A nanobody against the bacterial protein XisI

Starting nanobody: QVQLQESGGGLVQAGGSLRLSCAVSGITFRLYRMYWYRQAPGKQRELVAIIAGLGKTEYADSAKGRFTISRDNTKNTVYLQMDNLKPEDTAVYYCNAKRREDDYWGQGTQVTVSS

Target, XisI: MDKLNQYQTIIQDLLLEHAKTKPAYGDIEVDVSFDAERHHYQIWHTGWLQKRWVHHCPMHFTIRNNKIWLLANSTEYDLAQELVEQGVPKQDIVLGFHPSYMRELSDYAVG

Predicted structure:
Amino acid sequence: MDKLNQYQTIIQDLLLEHAKTKPAYGDIEVDVSFDAERHHYQIWHTGWLQKRWVHHCPMHFTIRNNKIWLLANSTEYDLAQELVEQGVPKQDIVLGFHPSYMRELSDYAVG
Amino acid sequence: QVQLQESGGGLVQAGGSLRLSCAVSGITFRLYRMYWYRQAPGKQRELVAIIAGLGKTEYADSAKGRFTISRDNTKNTVYLQMDNLKPEDTAVYYCNAKRREDDYWGQGTQVTVSS
């Protein structure tokens, strides 16, 4: 299995596993959105919590030049480290929600 | 319900080979690091081998060169190929799956290596 396919598969598995848990409160739907052609992989929460409309993407990955870009993570889990633990090299992971100067301070890739 | 079921153990003469299997259900298998441990009578359980979801492996010194861990993520199964077996390898071998705080164990399979 080539690197792109391996990264796509583990990202999809990670997001599908996370999507099994619904928020405890509210009328919130949890959906995955996978675009394998453009390599965007997302979880979405939509719905009503009391009187507040929820429209939120807690997790978003993309793949660029055989590197995994983490574009959103509003969870308590260190998603990048989970990928490392499964064999993704740190230099193939970009914390895309950080500006470049912050990425230079980490062990992950700058871009 | 999470289940880990080891198989492939048995009696073998020194110098022989065995292949252990551990079939896993109830988890998203690729997201778990898989481990083989063993415990000989009167001894503490010890690590034998580790395989990460994408296939990176690690081995205890006692297993290097003789044992090979592998996994098939389409069959949710981890394997331990054991070659050139020695009487010192006699133990119950356990399959273990770990992710975050999850720590699941099989019931073990006996491996007995005779002189």
């Amino acid at each position: 299995m080539d690197k792109l396919n391996q990264y796509q598969t583990i990202i999809q598995d990670l997001l599908l596993e996370h999507a099994k848990t619904k928020p405890a409160y509210g009328d919130i739907e949890v959906d995955v959105s996978f675009d394998a052609e453009r390599h965007h992989y997302q979880i979405w929460h939509t719905g009503w919590l009391q009187k507040r409309w929820v429209h939120h993407c807690p997790m978003h990955f993309t793949i660029r030049n055989n590197k995994i870009w983490l574009l959103a993570n509003s969870t308590e889990y260190d998603l990048a480290q989970e990928l490392v633990e499964q064999g993704v090299p740190k230099q193939d992971i970009v914390l895309g929600f950080h500006p470049s100067y912050m990425r230079e301070l980490s062990d992950y890739a700058v871009g | 319900q999470v289940q880990l079921q080891e198989s492939g153990g048995g009696l073998v003469q020194a110098g022989g080979s065995l292949r252990l299997s551990c079939a896993v259900s109830g988890i998203t298998f690729r997201l778990y690091r898989m481990y083989w441990y063993r415990q000989a009578p009167g001894k503490q359980r010890e690590l034998v081998a580790i395989i990460a979801g994408l296939g990176k492996t690690e081995y205890a010194d006692s297993a290097k060169g003789r044992f090979t861990i592998s996994r098939d993520n389409t069959k949710n199964t981890v394997y331990l190929q054991m070659d050139n077996l020695k009487p010192e390898d006699t133990a119950v071998y356990y399959c273990n799956a770990k992710r975050r705080e999850d720590d699941y164990w099989g019931q073990g399979t006996q491996v007995t290596v005779s002189s």

The starting design sets all three CDR loops against a largely helical, acidic surface of XisI. All structures and binding effects described here are computed, not measured. Residues are numbered sequentially along each chain, not by an antibody scheme.

In CDR1, Thr28, Arg30 and Leu31 lie along the target helix from Thr9 to Glu17, while Arg33 reaches target Glu85. Ala52, Gly53 and Leu54 of CDR2 gather around target Gln86. Arg99 and Arg100 of CDR3 both form salt bridges with target Glu82. Each design is compared with the template, the best design so far.

1. L31Q/L54M is predicted to impair binding severely. In the template, Leu31 rests against target Asp13, Leu14 and Glu17, and Leu54 against target Tyr7, Ile10, Gln86 and Gly87. The mutant has no reliable pose. Polar glutamine and flexible methionine may fill these sites less well than leucine.

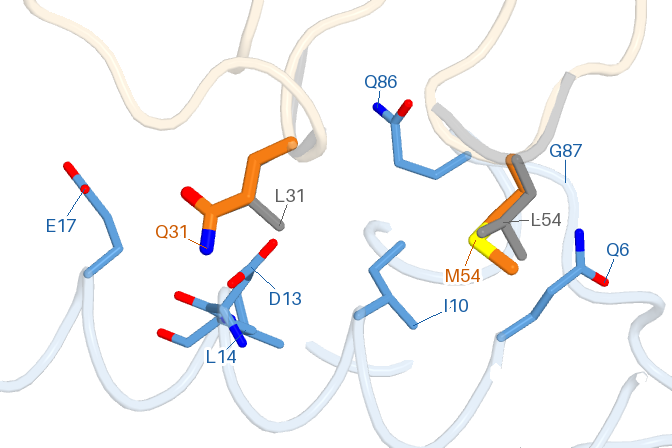
L31Q/L54M laid onto the template's pose, with old side chains gray, new ones orange and target residues, including Ile10, Leu14 and Gln86, blue. Here and below, any dashes link polar atoms that lie close in one sampled model; the text follows the consensus of the predictions, so the two can differ.

2. L54I/R99H comes out far behind in the prediction, and its placement is uncertain. Isoleucine keeps the hydrophobicity of Leu54 but branches nearer the backbone, which in the template hydrogen-bonds to target Gln86. Histidine, short and mostly neutral, is unlikely to replace the salt bridge from Arg99 to target Glu82.

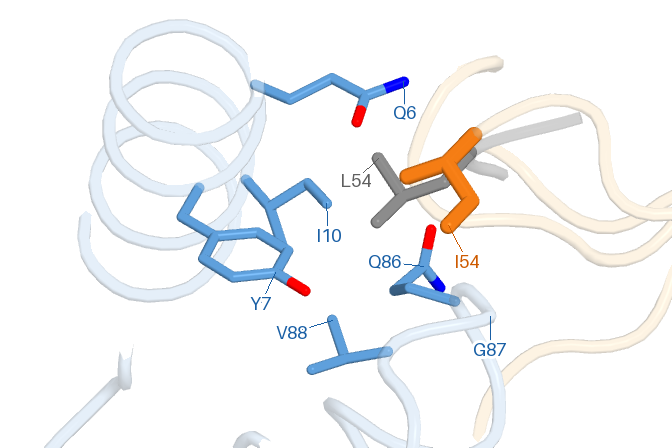
L54I with target Tyr7, Ile10, Gln86 and Gly87.

3. With L31E/A52Q, predicted affinity is much lower. No dependable complex emerges, but a carboxylate at position 31 would face target Asp13 and Glu17, inviting repulsion. Glutamine may also crowd the spot where the small Ala52 meets target Gln86.

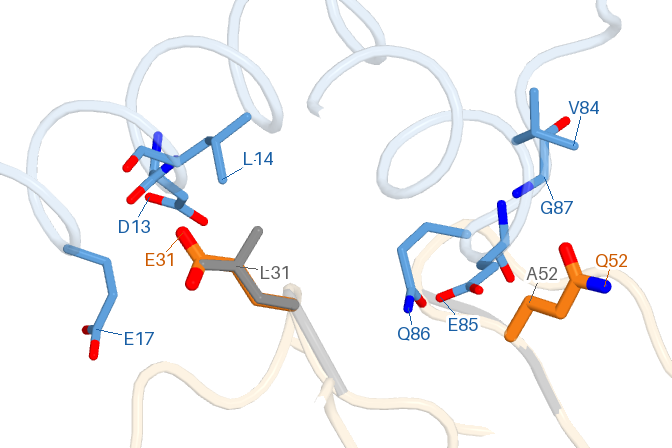
L31E/A52Q on the template's pose, with target Asp13, Glu17 and Gln86.

4. R33W/R100L is a far poorer predicted binder. The template's Arg33 hydrogen-bonds to the backbone of target Glu85, while Arg100 touches target Tyr77 and pairs with Glu82. Exchanging two positive charges for hydrophobic groups beside these glutamates may explain why the design finds no convincing position.

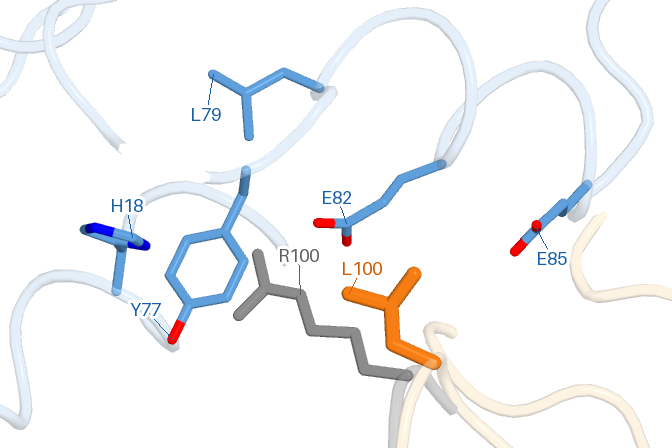
R100L on the template's pose, with target Tyr77, Leu79 and Glu82.

5. For G53E/L54Y, the modelled interface deteriorates sharply, leaving no trustworthy pose. Both original residues hydrogen-bond through their backbones to target Gln86. An acidic side chain in place of glycine, with a bulky ring next to it, could prevent that close approach.

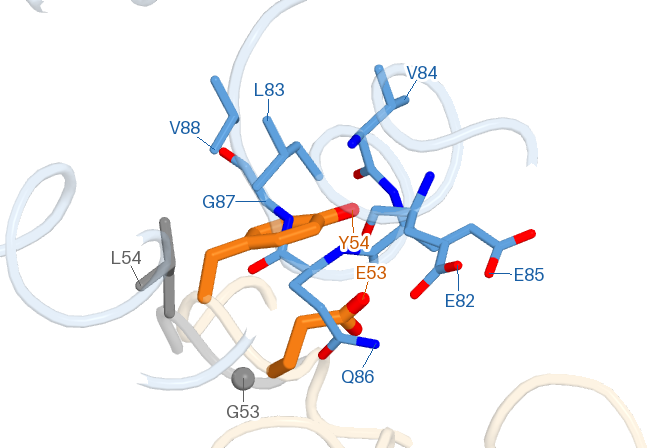
G53E/L54Y on the template's pose, with target Glu85, Gln86 and Gly87.

6. T57A/D102L is predicted to improve binding and becomes the template. Neither position, in CDR2 and CDR3 respectively, touches the target consistently before or after, so contacts do not explain the gain. Removing a negative charge from a binder that faces an acidic surface might help, as might a change in loop conformation.

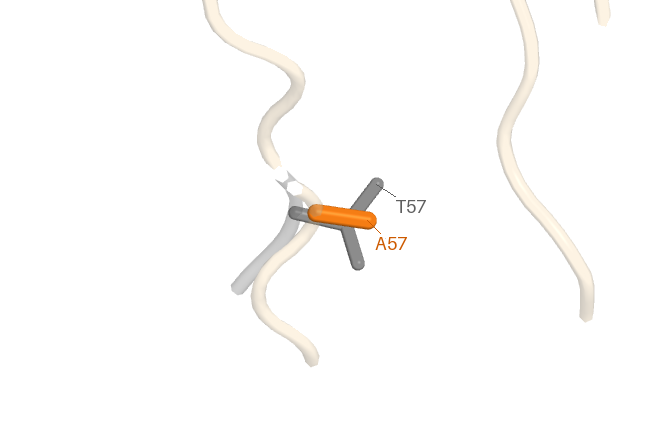
T57A, with no target residue near enough to be drawn.

7. L31N/A52N falls far behind the new template in the prediction and cannot be placed reliably. Asparagine offers less nonpolar surface than Leu31 presents to target Leu14, and it needs more room than Ala52 beside target Gln86. Either could be responsible.

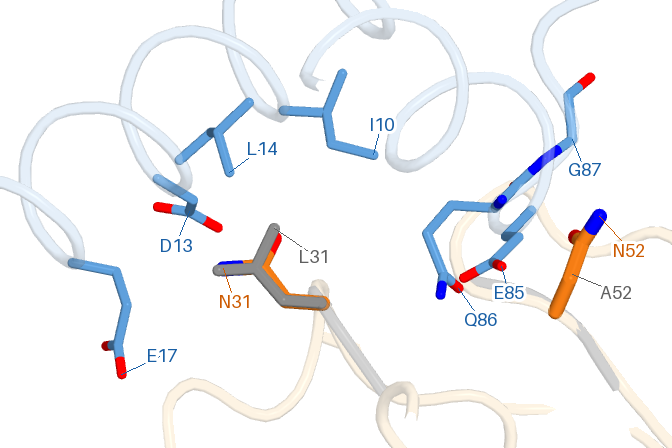
L31N/A52N on the template's pose, with target Leu14, Glu17 and Gln86.

8. R30I/L54F greatly lowers predicted affinity. Arg30 lies against target Thr9 and Ile10 and forms a salt bridge with Asp13, which isoleucine cannot make. Phenylalanine may be too large for the niche of Leu54, which in this template also includes target Val88. The design has no credible pose, and the two effects cannot be separated.

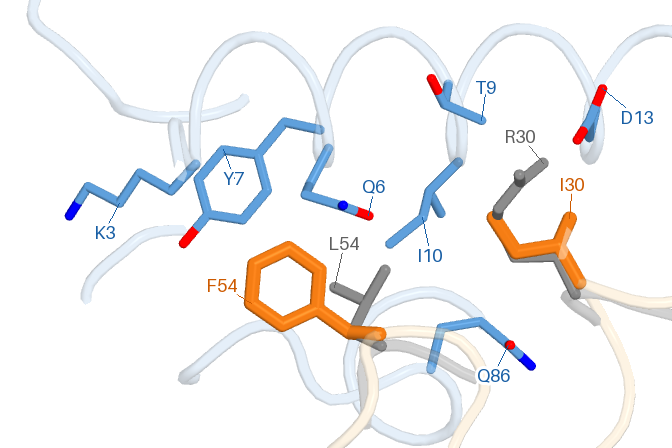
R30I/L54F with target Tyr7, Thr9, Ile10, Asp13 and Gln86.

9. R33H/A52Y gives a much poorer predicted binder, with no settled binding geometry. Histidine may fall short of the target Glu85 backbone that Arg33 reaches. Tyrosine, like the other replacements for Ala52, adds bulk next to target Gln86.

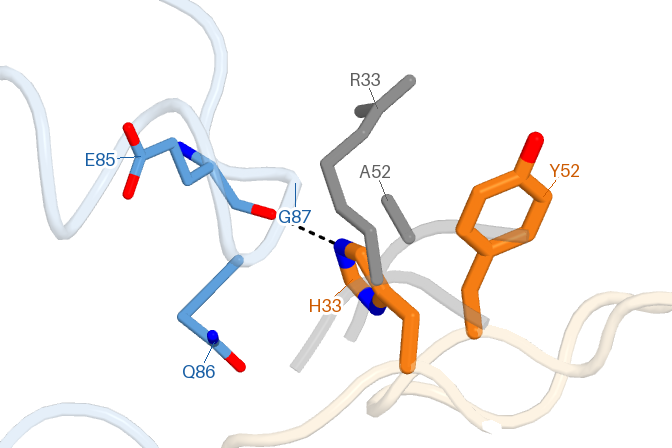
R33H/A52Y with target Glu85, Gln86 and Gly87.

10. T28N/L31S is predicted to impair binding greatly. Thr28 touches target Asp13 and hydrogen-bonds to Glu17, an arrangement asparagine may not reproduce. Serine gives up most of the surface that Leu31 lays against the same helix, although the mutant's pose is too uncertain to show what is lost.

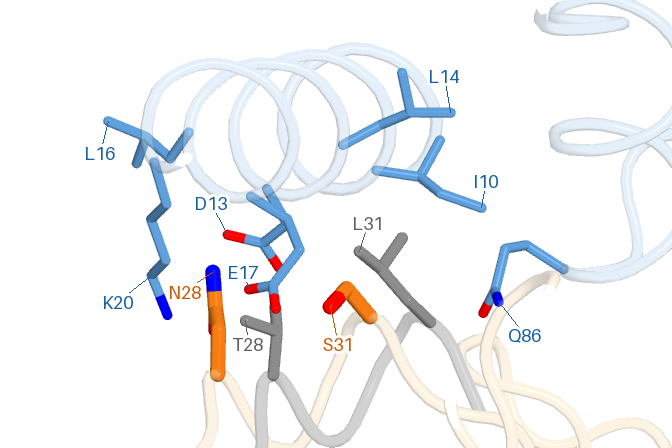
T28N/L31S with target Asp13, Leu14 and Glu17.

11. With G53N/L54D, the modelled interface deteriorates badly and no clear pose remains. Aspartate would put a charge where Leu54 meets target Tyr7, Ile10 and Val88, probably at a high cost in desolvation. Replacing Gly53 may also disturb its backbone hydrogen bond to target Gln86.

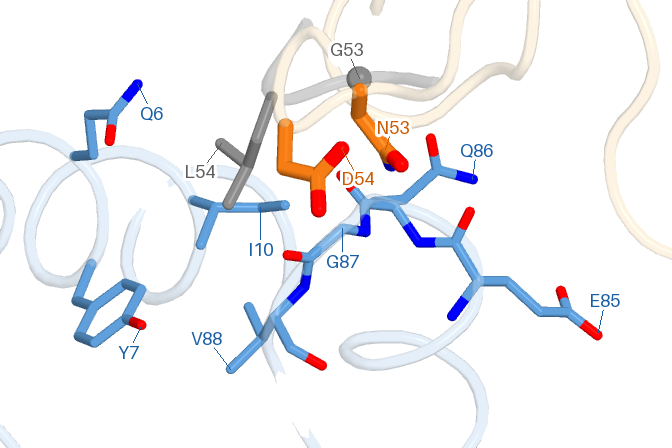
G53N/L54D on the template's pose, with target Tyr7, Ile10, Gln86 and Val88.

12. L31N/R33H comes out far behind in the prediction, again without a reliable complex. The pair could weaken CDR1 both at target Leu14, where Leu31 sits, and at target Glu85, where Arg33 hydrogen-bonds. Each mutation appears in an earlier unfavorable design, but never alone.

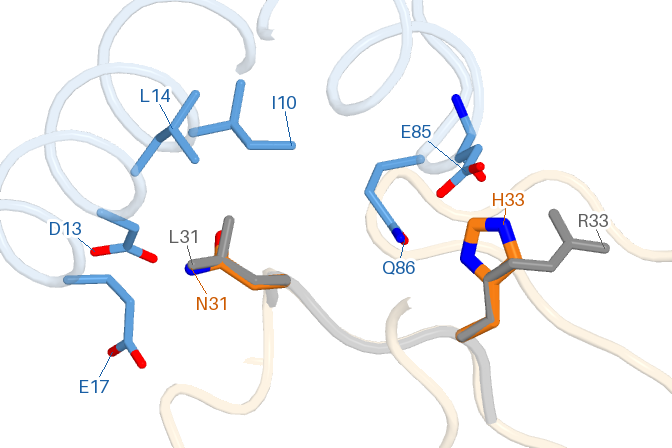
L31N/R33H on the template's pose, with target Leu14, Glu17 and Glu85.

13. R30I/R33K is a far better predicted binder and becomes the template. Ile30 gives up the salt bridge to target Asp13 but lies against Thr9, Ile10 and Asp13. Lys33 stays positive and touches target Glu85, without arginine's hydrogen bond. Elsewhere, the Leu54 backbone gains a hydrogen bond to target Gln6, and Leu31 loses contact with target Asp13. The loops may be better seated, though neither mutation can be credited alone. Since R30I is accommodated here, L54F is the likelier difficulty in design 8.

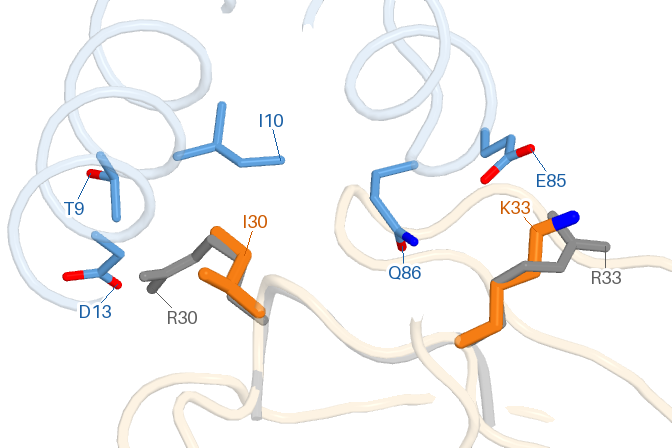
R30I/R33K with target Thr9, Ile10, Asp13 and Glu85.

14. For I30G/R100G, predicted affinity is much lower. Gly30 only grazes target Ile10 and Gln86, and Gly100 keeps neither the contact with target Tyr77 nor the salt bridge to Glu82. Leu54 loses its hydrogen bond to target Gln6. Leu31 and Leu54 regain target Asp13 and Val88 respectively, which apparently does not make up for two missing side chains.

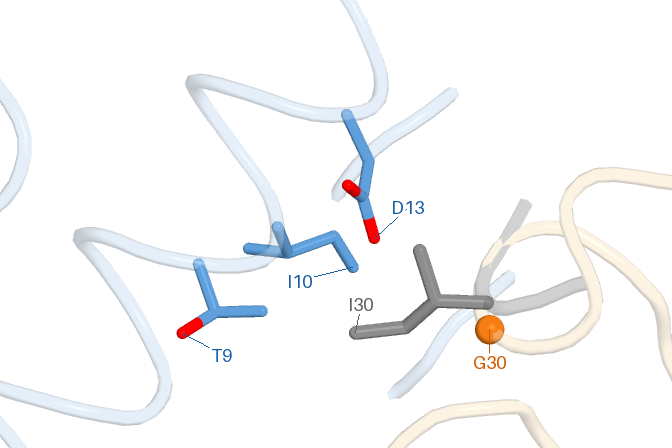
I30G with target Thr9, Ile10 and Asp13.

15. I30R/L54D is predicted to impair binding severely and yields no dependable pose. It removes the aliphatic side chains that meet target Ile10 from both CDR1 and CDR2. Earlier templates accommodate Arg30, so the charge at position 54 is the more plausible reason for the lost pose, though reverting Ile30 may add to the cost.

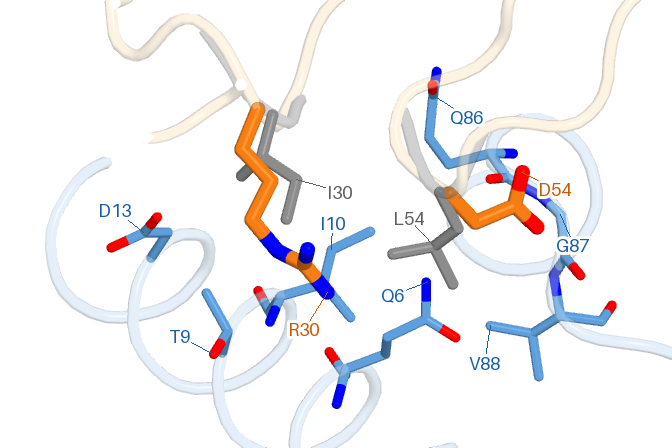
I30R/L54D on the template's pose, with target Gln6, Ile10, Asp13 and Gln86.

16. L31V/R100Y trails the template by a wide margin in the prediction. Val31 touches only target Asp13, losing leucine's contacts with Leu14 and Glu17 and its backbone hydrogen bond to Gln86. Tyr100 makes no lasting contact where arginine engages target Tyr77 and Glu82. Gly53 gains a backbone-to-backbone hydrogen bond with target Gln86, while Leu54 picks up target Val88 and loses its bond to Gln6. Hydrophobicity alone seems insufficient to preserve the contacts at position 31.

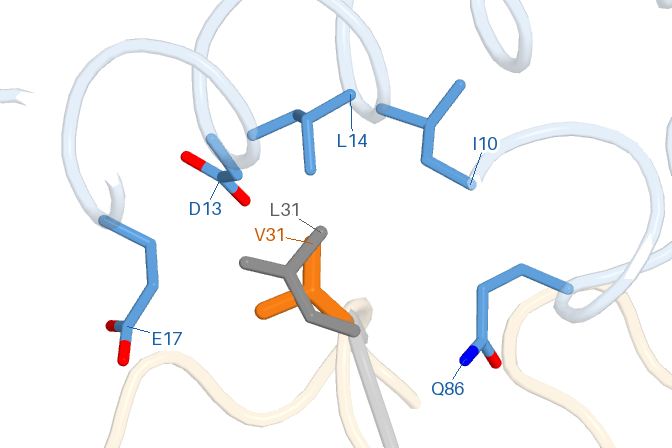
L31V with target Asp13, Leu14, Glu17 and Gln86.

The best design overall is design 13, which carries R30I/R33K/T57A/D102L. It is a far better predicted binder than the starting nanobody, and its interface is modelled with confidence.

Final nanobody: QVQLQESGGGLVQAGGSLRLSCAVSGITFILYKMYWYRQAPGKQRELVAIIAGLGKAEYADSAKGRFTISRDNTKNTVYLQMDNLKPEDTAVYYCNAKRRELDYWGQGTQVTVSS

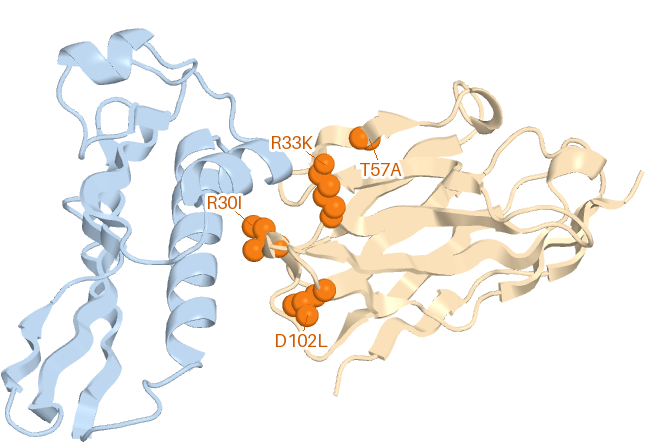
The final complex, with the target pale blue, the binder pale orange and side chains that differ from the start as orange spheres.

The predictions favor a binder that lays aliphatic side chains against the target's first helix: Ile30 on target Thr9 and Ile10, Leu31 on target Leu14, and Leu54 among target Tyr7, Ile10 and Gln86. They favor small residues at binder positions 52 and 53, which probably let the backbone approach and hydrogen-bond to target Gln86. Polar groups complete the interface, with Thr28 bonding to target Glu17, Lys33 beside target Glu85, and Arg99 and Arg100 paired with target Glu82. The binder's Ala57 and Leu102 are favored as a pair, without steady contacts.

The changes to avoid are added bulk at 52 or 53, loss of positive charge at 33, 99 or 100, and replacement of Leu31 or Leu54, even by other hydrophobic residues. Every design with such a change falls far behind in the prediction. Because all mutations come in pairs, the preference at any single position remains an inference.